Client: Which surface does this nanobody cover? The target is a DUF2845 domain-containing protein from Gammaproteobacteria.

Target sequence: MFRTALTLFMSSLAIPAVASMRCGTHLVDEGDSVEQVLERCGQPLSRIVNEPALRNNGVPKLNAARTEFWVYGPSGGVYRHLRFIDGKLVEIRLERK

Starting nanobody: EVQLVESGGGLVQAGDSLRLSCTASGRLSPGATMAWFRQAPGKEREFVSVILLVVDFTDYADSVRGRFSISADSAKNTVYLQMNSLKPEDTAVYYCAVHNPGGEFTRNKGGDYDHWGQGTQVTVSS

Predicted structure:
Amino acid sequence: MFRTALTLFMSSLAIPAVASMRCGTHLVDEGDSVEQVLERCGQPLSRIVNEPALRNNGVPKLNAARTEFWVYGPSGGVYRHLRFIDGKLVEIRLERK
Amino acid sequence: EVQLVESGGGLVQAGDSLRLSCTASGRLSPGATMAWFRQAPGKEREFVSVILLVVDFTDYADSVRGRFSISADSAKNTVYLQMNSLKPEDTAVYYCAVHNPGGEFTRNKGGDYDHWGQGTQVTVSS
Repeated sequence: MFRTALTLFMSSLAIPAVASMRCGTHLVDEGDSVEQVLERCGQPLSRIVNEPALRNNGVPKLNAARTEFWVYGPSGGVYRHLRFIDGKLVEIRLERK
Repeated sequence: EVQLVESGGGLVQAGDSLRLSCTASGRLSPGATMAWFRQAPGKEREFVSVILLVVDFTDYADSVRGRFSISADSAKNTVYLQMNSLKPEDTAVYYCAVHNPGGEFTRNKGGDYDHWGQGTQVTVSS
């Protein structure tokens, strides 16, 4: 299941990660912006935003980031999960249901 | 219309465990997200945990991560919050909420959730 490589894949247990995703005639890749993915792939089934944690003075805590988790699908029984950090796509996973 | 009913609250000692349940009556959208929030006396309501129903996604507030676990039983239309190693600061009314898909939502903004339960009291004494 796990494959450690020089690529940017995060090999993880039961859900495979991929480097790109096809949306019609377009591809989205790790590193693409939220705006690019929306333009190419349209509205996801679910889009969950986690705002960065703030200190009492309103400044983001060290290592806090805006993260987003998106779901597309199903297509042929497969859902696609996208994770974004600070507006950039960092992970695409496939989950068959 | 979706209605949410929480149960499982009660009075326990610090270090104890409780399991909360939230049962939805009515139809949930496939992309629905369910969450637990809590509100302690004199404090603002705060996010506790979230689960997506169609895929394997859960997340937690930092204050409960590692102690609380959210899960779902889709056959029973029910979401659970397993609360372990309870502390007096976990004392609150716990609310179940659901967000139906239809755009962006921020997990810890209560205003982004479409339906809420009436809440169940959890009291942790020292």

Consultant: It covers a largely hydrophobic face of the target's strands, including I48, F69, V71 and Y79. The binder's CDR2 loop lies there, while CDR3 pairs with the backbone of target R47 and V49. Numbering is sequential along each chain, not an antibody scheme. All structures and binding effects here are computed predictions, not laboratory measurements.

Client: In CDR2, F57 rests against target I48 and F69. Does the mutation F57I improve or worsen binding?

Consultant: It greatly worsens predicted binding, and no reliable pose emerges. Isoleucine probably cannot replace the flat ring's fit on this patch.

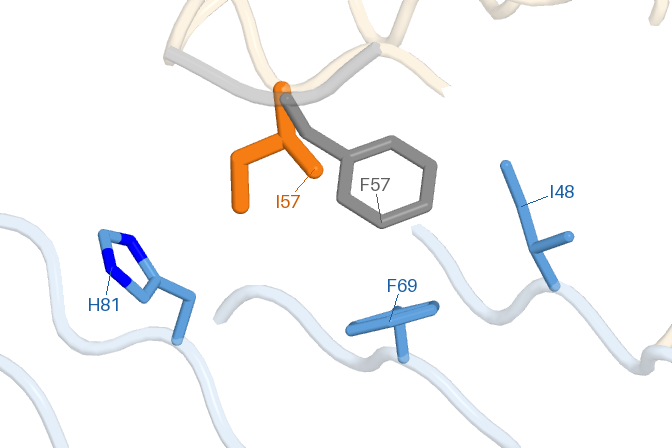
F57I near target I48, F69 and H81, with the old side chain gray, the new one orange and target residues blue. The close-ups each come from a single predicted structure, whose polar contacts are dashed; the discussion ignores those that don't recur across predictions.

Client: Binder V54 touches target Y79, F57 meets I48 and F69, and T106 in CDR3 grazes V49 and E51. After V54I, F57W and T106G, does binding go down?

Consultant: Yes, predicted binding goes down. I54 adds target L45, W57 keeps both partners, and G106 only brushes V49. These contacts don't identify a culprit.

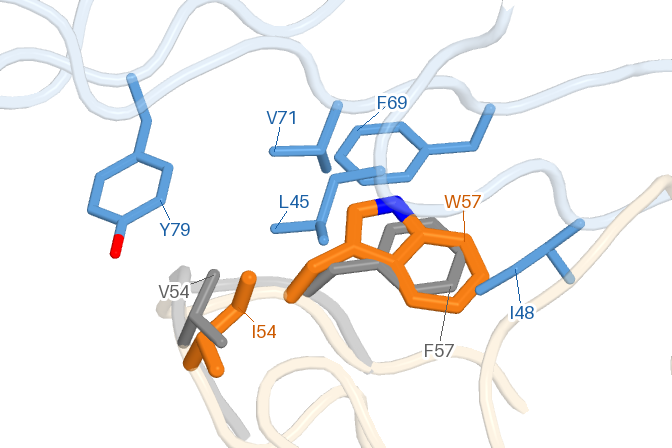
V54I and F57W with target L45, I48, F69 and Y79.

Client: Binder L52 sits against target S46, I48 and F69, while D59 skims target N50 and P101 skims L45. Do L52Y, D59S and P101T weaken or strengthen binding?

Consultant: They weaken it sharply in the prediction, leaving no dependable pose. Tyrosine may crowd leucine's site, but this candidate doesn't separate the mutations.

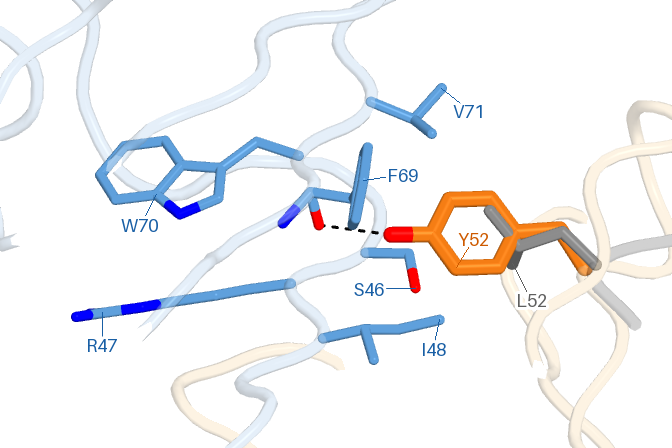
L52Y beside target S46, I48 and F69.

Client: Is F57W alone, replacing the ring on target I48 and F69, bad news for binding?

Consultant: Yes, modelled binding suffers. W57 retains those contacts, but binder V55 loses target F69 and E95. The larger ring may displace its neighbor.

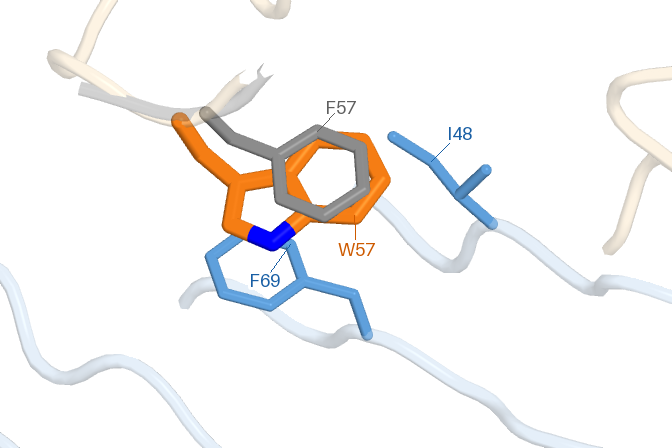
F57W against target I48 and F69.

Client: In CDR3, F105 touches target I48 and makes backbone hydrogen bonds with R47 and V49. Is F105W likely to hurt?

Consultant: Yes, it is predicted to hurt. W105 leans on target R47 and I48 and keeps the V49 bond, but loses the R47 bond. Extra bulk may disturb the backbone pairing.

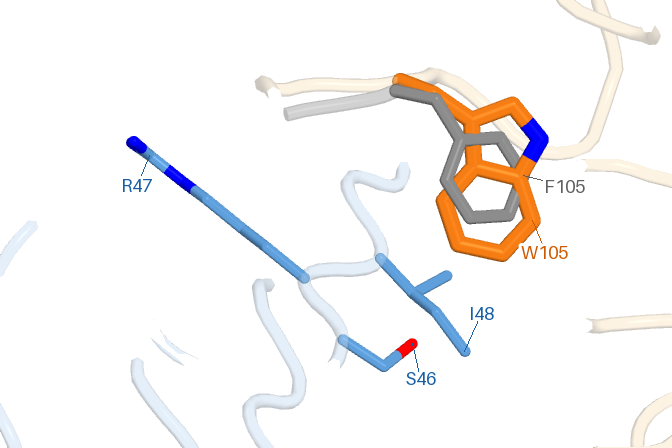
F105W with target S46, R47 and I48.

Client: Does F105L, replacing that same ring on target I48, improve or worsen binding?

Consultant: It greatly improves predicted binding, so this candidate replaces the starting design as the current lead. L105 keeps the backbone bonds to target R47 and V49 but gives up the I48 contact. A smaller side chain may let the strands pair more comfortably, though the contacts alone don't explain the gain.

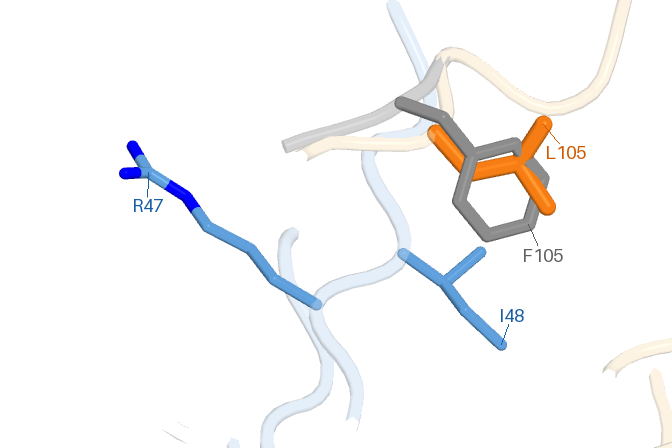
F105L beside target R47 and I48.

Client: Building on F105L, does binding go down with V54G, which removes the side chain touching target Y79?

Consultant: Yes, computed binding falls steeply. G54 only grazes target Y79 and K97. Binder L52 gains target V71, but V55 loses F69 and E95. Glycine probably sacrifices hydrophobic cover and loosens the loop.

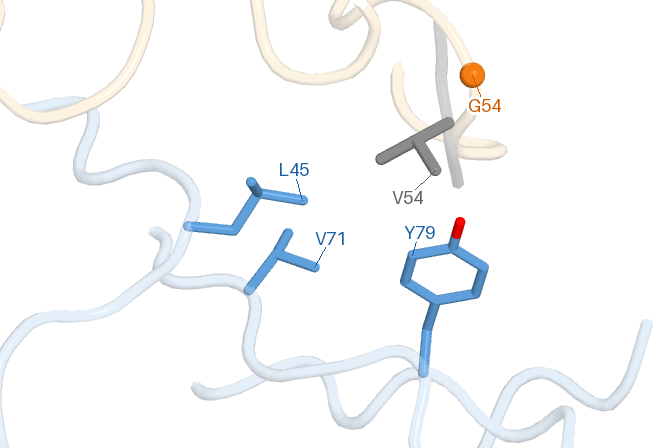
V54G near target L45, V71 and Y79.

Client: In the current lead, F57 meets target I48 and F69, and T106 rests on E51. Binder E104 touches target R47 and V49 and forms salt bridges with R47 and R66. Do F57I, E104L and T106Y weaken or strengthen binding?

Consultant: They weaken predicted binding severely. I57 meets target F69 and H81, L104 keeps its packing without the bridges, and Y106 covers V49 and E51. Binder L105 gains target I48, while L52 and V55 lose F69. I suspect F57I, given its effect alone.

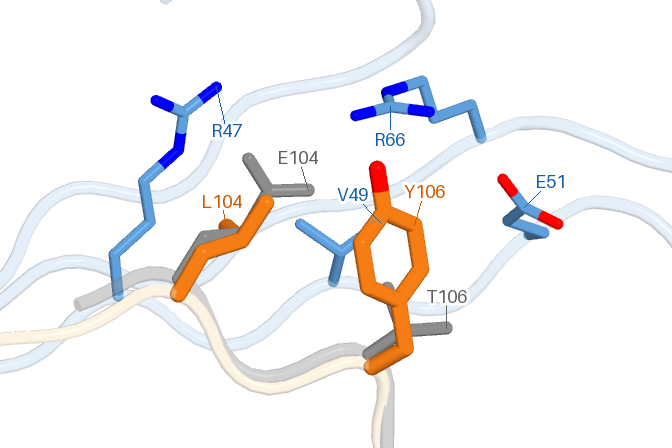
E104L and T106Y with target R47, V49, E51 and R66.

Client: Binder L52 contacts target S46, I48 and F69, E104 bridges to R47 and R66, and R107 hydrogen-bonds to V49 and N50. Are L52R, E104D and R107S bad news?

Consultant: Yes, predicted binding suffers badly, with no trustworthy pose. Burying arginine's charge in a hydrophobic patch could be costly, although the other mutations may contribute.

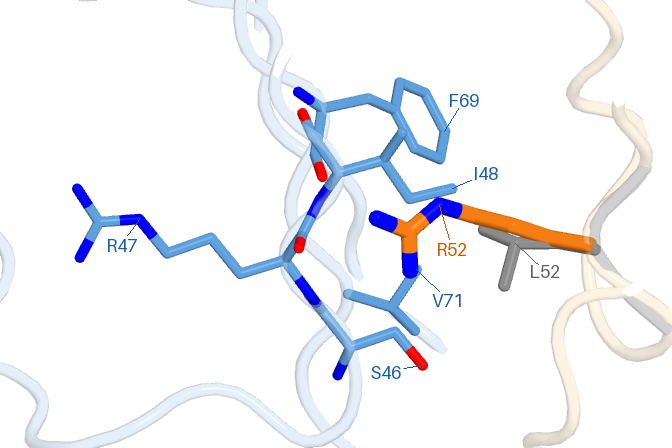
L52R laid onto the earlier pose, near target S46, I48 and F69.

Client: Are L52Y, V54W and L105Y likely to hurt? Binder L52 and V54 cover the patch from target I48 to Y79, and L105 pairs with R47 and V49.

Consultant: Yes, they are expected to hurt greatly, and the binder's placement becomes uncertain. Three larger aromatic side chains may overfill the interface.

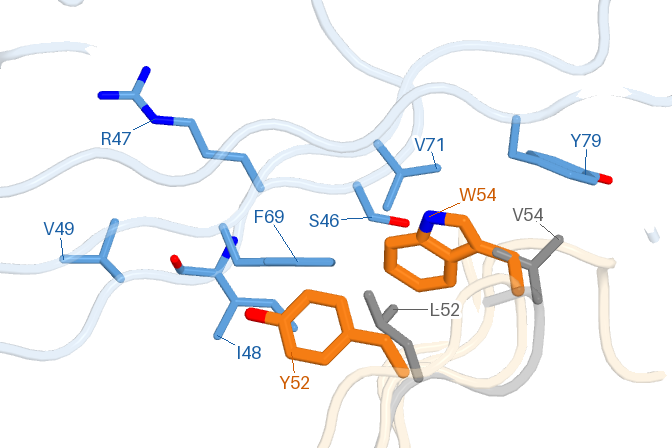
L52Y and V54W laid onto the earlier pose, with target I48, F69 and Y79.

Client: Binder R107 bonds to target V49's backbone, and both hydrogen-bonds to and lies against N50. Does R107T improve or worsen binding?

Consultant: It worsens modelled binding. T107 keeps the hydrogen bonds, and binder D59 adds one to target N50, but the packing on N50 disappears. Arginine's long side chain probably supplies useful cover.

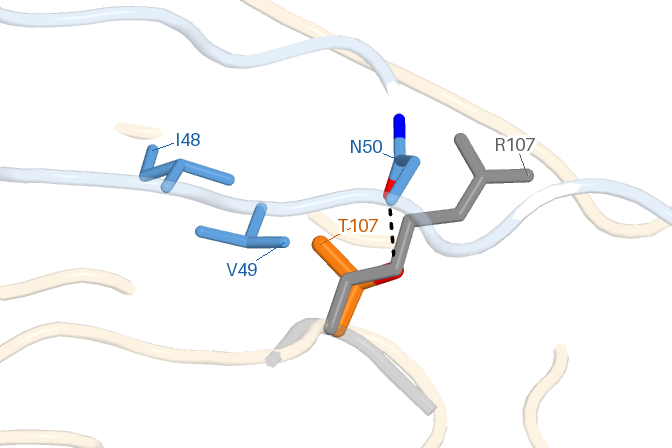
R107T beside target I48, V49 and N50.

Client: Binder F57 covers target I48 and F69, G103 brushes R47, and T106 touches E51. After F57A, G103E and T106V, does binding go down?

Consultant: Yes, far down in the prediction, without a credible pose. Losing the ring plausibly contributes, but the blame cannot be divided.

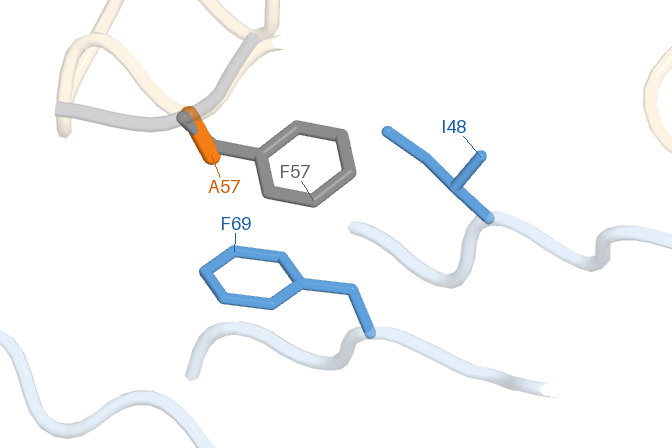
F57A laid onto the earlier pose, by target I48 and F69.

Client: Does G103E alone, at that glancing contact with target R47, weaken or strengthen binding?

Consultant: It weakens predicted binding drastically. The pose shifts, E103 finds no stable partner, and binder E104 loses its salt bridge to target R47 and its packing on R47 and V49. Glycine's small size or flexibility seems important here.

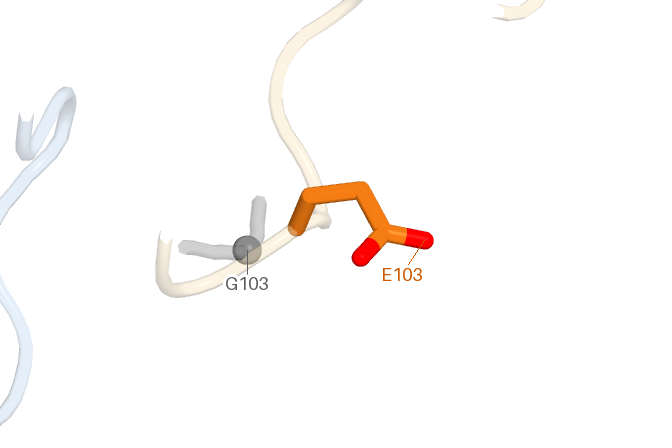
G103E, with the old binder laid onto the new pose.

Client: Binder T106 sits against target E51. Is T106W bad news?

Consultant: Yes, computed binding suffers heavily. W106 reaches target V49, E51 and R66, while binder E104 loses its V49 contact and R66 salt bridge. Tryptophan may gain its contacts by crowding that neighbor.

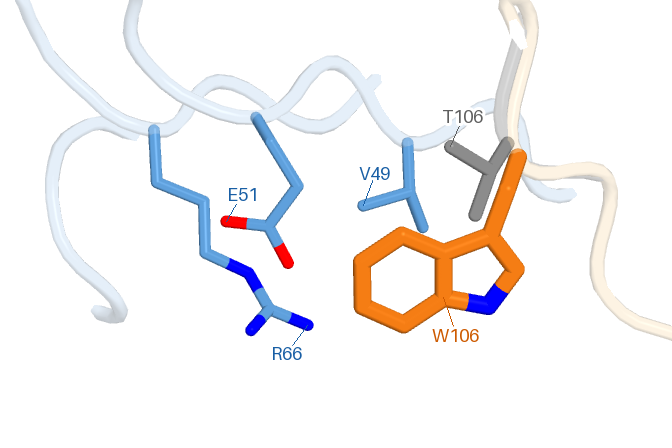
T106W among target V49, E51 and R66.

Client: In CDR1, the backbone of G31 hydrogen-bonds to target S46, and T33 touches target I48. In CDR2, V55 nestles among target F69, V71, Y79, H81 and E95. Are G31S, T33L and V55Y likely to hurt the interaction?

Consultant: Yes, they are predicted to hurt it badly, and no convincing pose remains. With so many target residues around the valine, there may be no room for tyrosine, though either CDR1 mutation could share the blame.

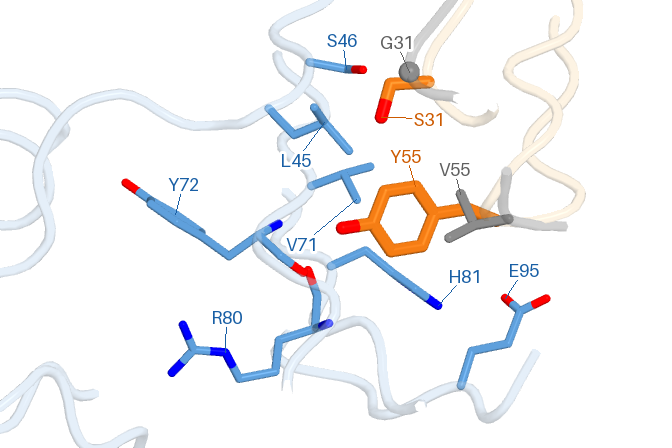
V55Y and G31S laid onto the earlier pose, near target L45, S46, V71, H81 and E95.

Client: In the current lead's CDR3, P101 rests on target L45, E104 bridges to R47 and R66, and T106 meets E51. Do P101R, E104L and T106Y improve or worsen binding?

Consultant: They improve predicted binding, and this candidate becomes the current lead, retaining F105L. R101 has no lasting target contact, L104 lies against target R47, and Y106 covers V49 and E51. Binder G103 gains backbone hydrogen bonds with target L45 and R47.

Removing proline may free the loop to extend its pairing, offsetting the lost salt bridges. Still, none of these mutations appears alone, so the credit belongs to the combination. E104L and T106Y fare very poorly alongside F57I, which shows how much their company matters.

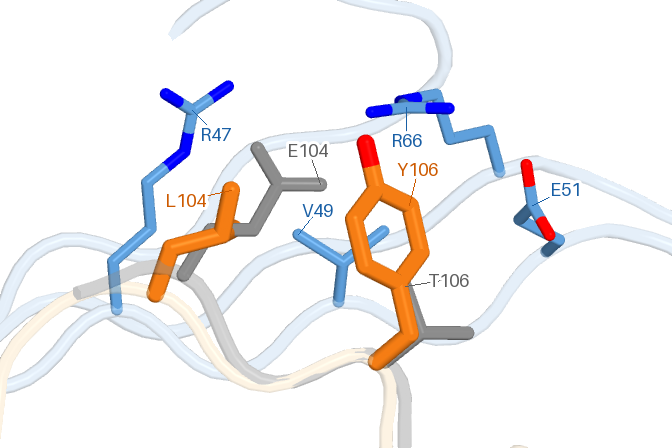
E104L and T106Y against target R47, V49, E51 and R66.

Client: With those mutations carried forward, binder V55 still contacts target F69, V71, Y79, H81 and E95. After V55T, does binding go down?

Consultant: No, predicted binding stays about level. T55 keeps only target Y79 and H81. Binder G31 loses its bond to target S46, and L52 loses I48 and F69. Meanwhile binder D56 gains a salt bridge with target R93, though it also presses against the like-charged E95. Threonine is close to valine in shape, and the new bridge may make up for the losses.

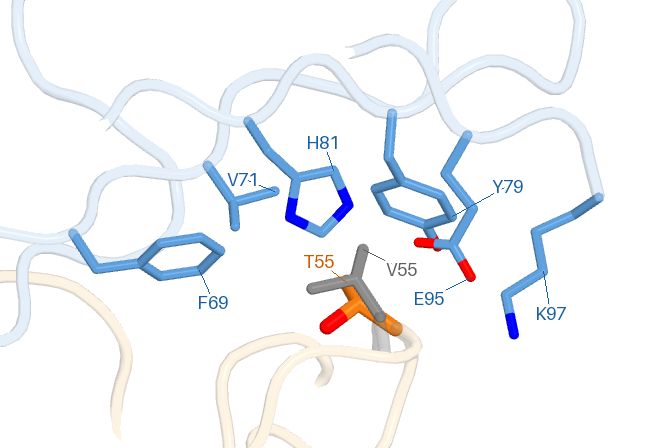
V55T among target F69, V71, Y79, H81 and E95.

Client: Does G31S alone, where the current lead's backbone bonds to target S46, weaken or strengthen binding?

Consultant: Neither; modelled binding is roughly steady, and the current lead keeps its glycine. S31 trades the bond to target S46 for a contact with L45, apparently an even exchange. That points toward T33L or V55Y as the trouble in the earlier candidate containing G31S.

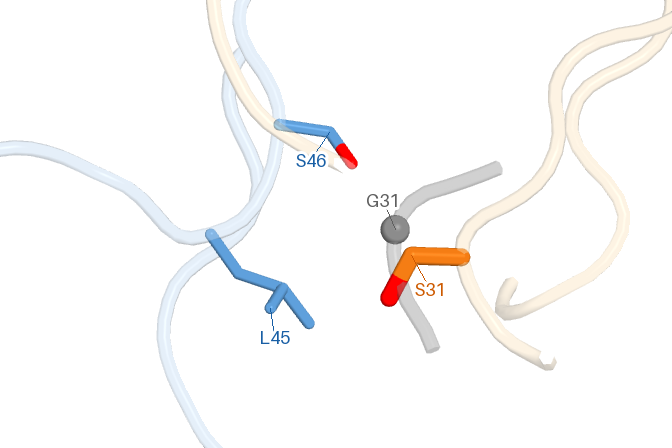
G31S beside target L45 and S46.

Client: Next door in CDR1, P30 only skims target L45. Is P30M bad news for binding?

Consultant: No, the prediction is about neutral, and the mutation is not carried forward. M30 lies against target L45 and P74. The contacts don't explain why this extra cover brings no clear gain.

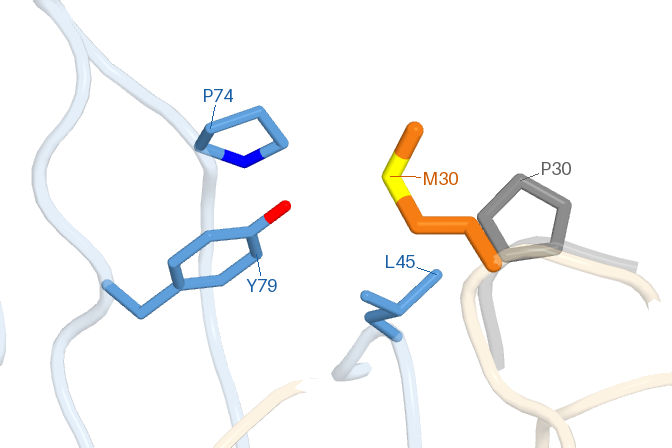
P30M near target L45, P74 and Y79.

Client: Which design comes out best overall?

Consultant: The one carrying P101R, E104L, F105L and T106Y, all in CDR3. Its predicted binding is far better than the starting design's, and its interface is modelled with confidence. It keeps the original CDR2 contacts, pairs with more of the target's backbone, and has a salt bridge between binder K109 and target E51.

Final nanobody: EVQLVESGGGLVQAGDSLRLSCTASGRLSPGATMAWFRQAPGKEREFVSVILLVVDFTDYADSVRGRFSISADSAKNTVYLQMNSLKPEDTAVYYCAVHNRGGLLYRNKGGDYDHWGQGTQVTVSS

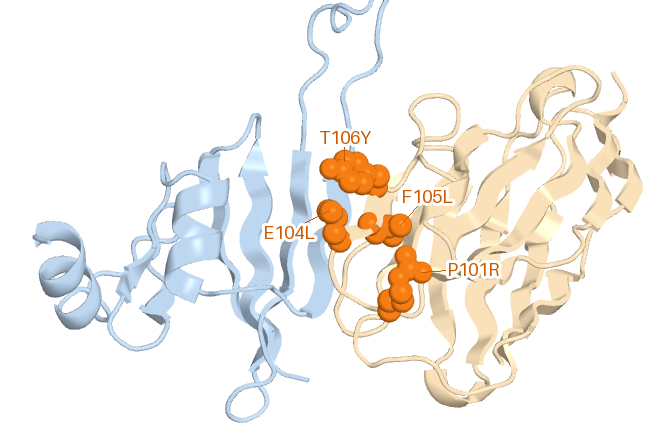
The whole final complex, with the target pale blue, the binder pale orange and the side chains of P101R, E104L, F105L and T106Y as orange spheres.

Client: So what does this target want from a binder?

Consultant: The predictions favor a closely fitted hydrophobic CDR2 over target I48, F69, V71 and Y79. That means leucine at binder position 52, valine at 54, a small branched side chain such as valine or threonine at 55, and phenylalanine at 57, where both isoleucine and tryptophan do worse.

They also favor a CDR3 whose backbone pairs with target L45, R47 and V49 through binder positions 103, 105 and 107. Glycine suits 103, leucine beats phenylalanine and tryptophan at 105, and arginine's long side chain at 107 covers target N50. Leucine at 104 and tyrosine at 106 are favored together with arginine at 101, so the original salt bridges from binder E104 appear dispensable in that setting.

The predictions argue against glycine at 54, glutamate at 103 and tryptophan at 106. Bulky or charged residues at 52 and tyrosine at 55 also look risky, though they appear only in combinations. Touching more of the target is not enough, especially when a larger side chain costs a backbone bond or a neighbor's contacts.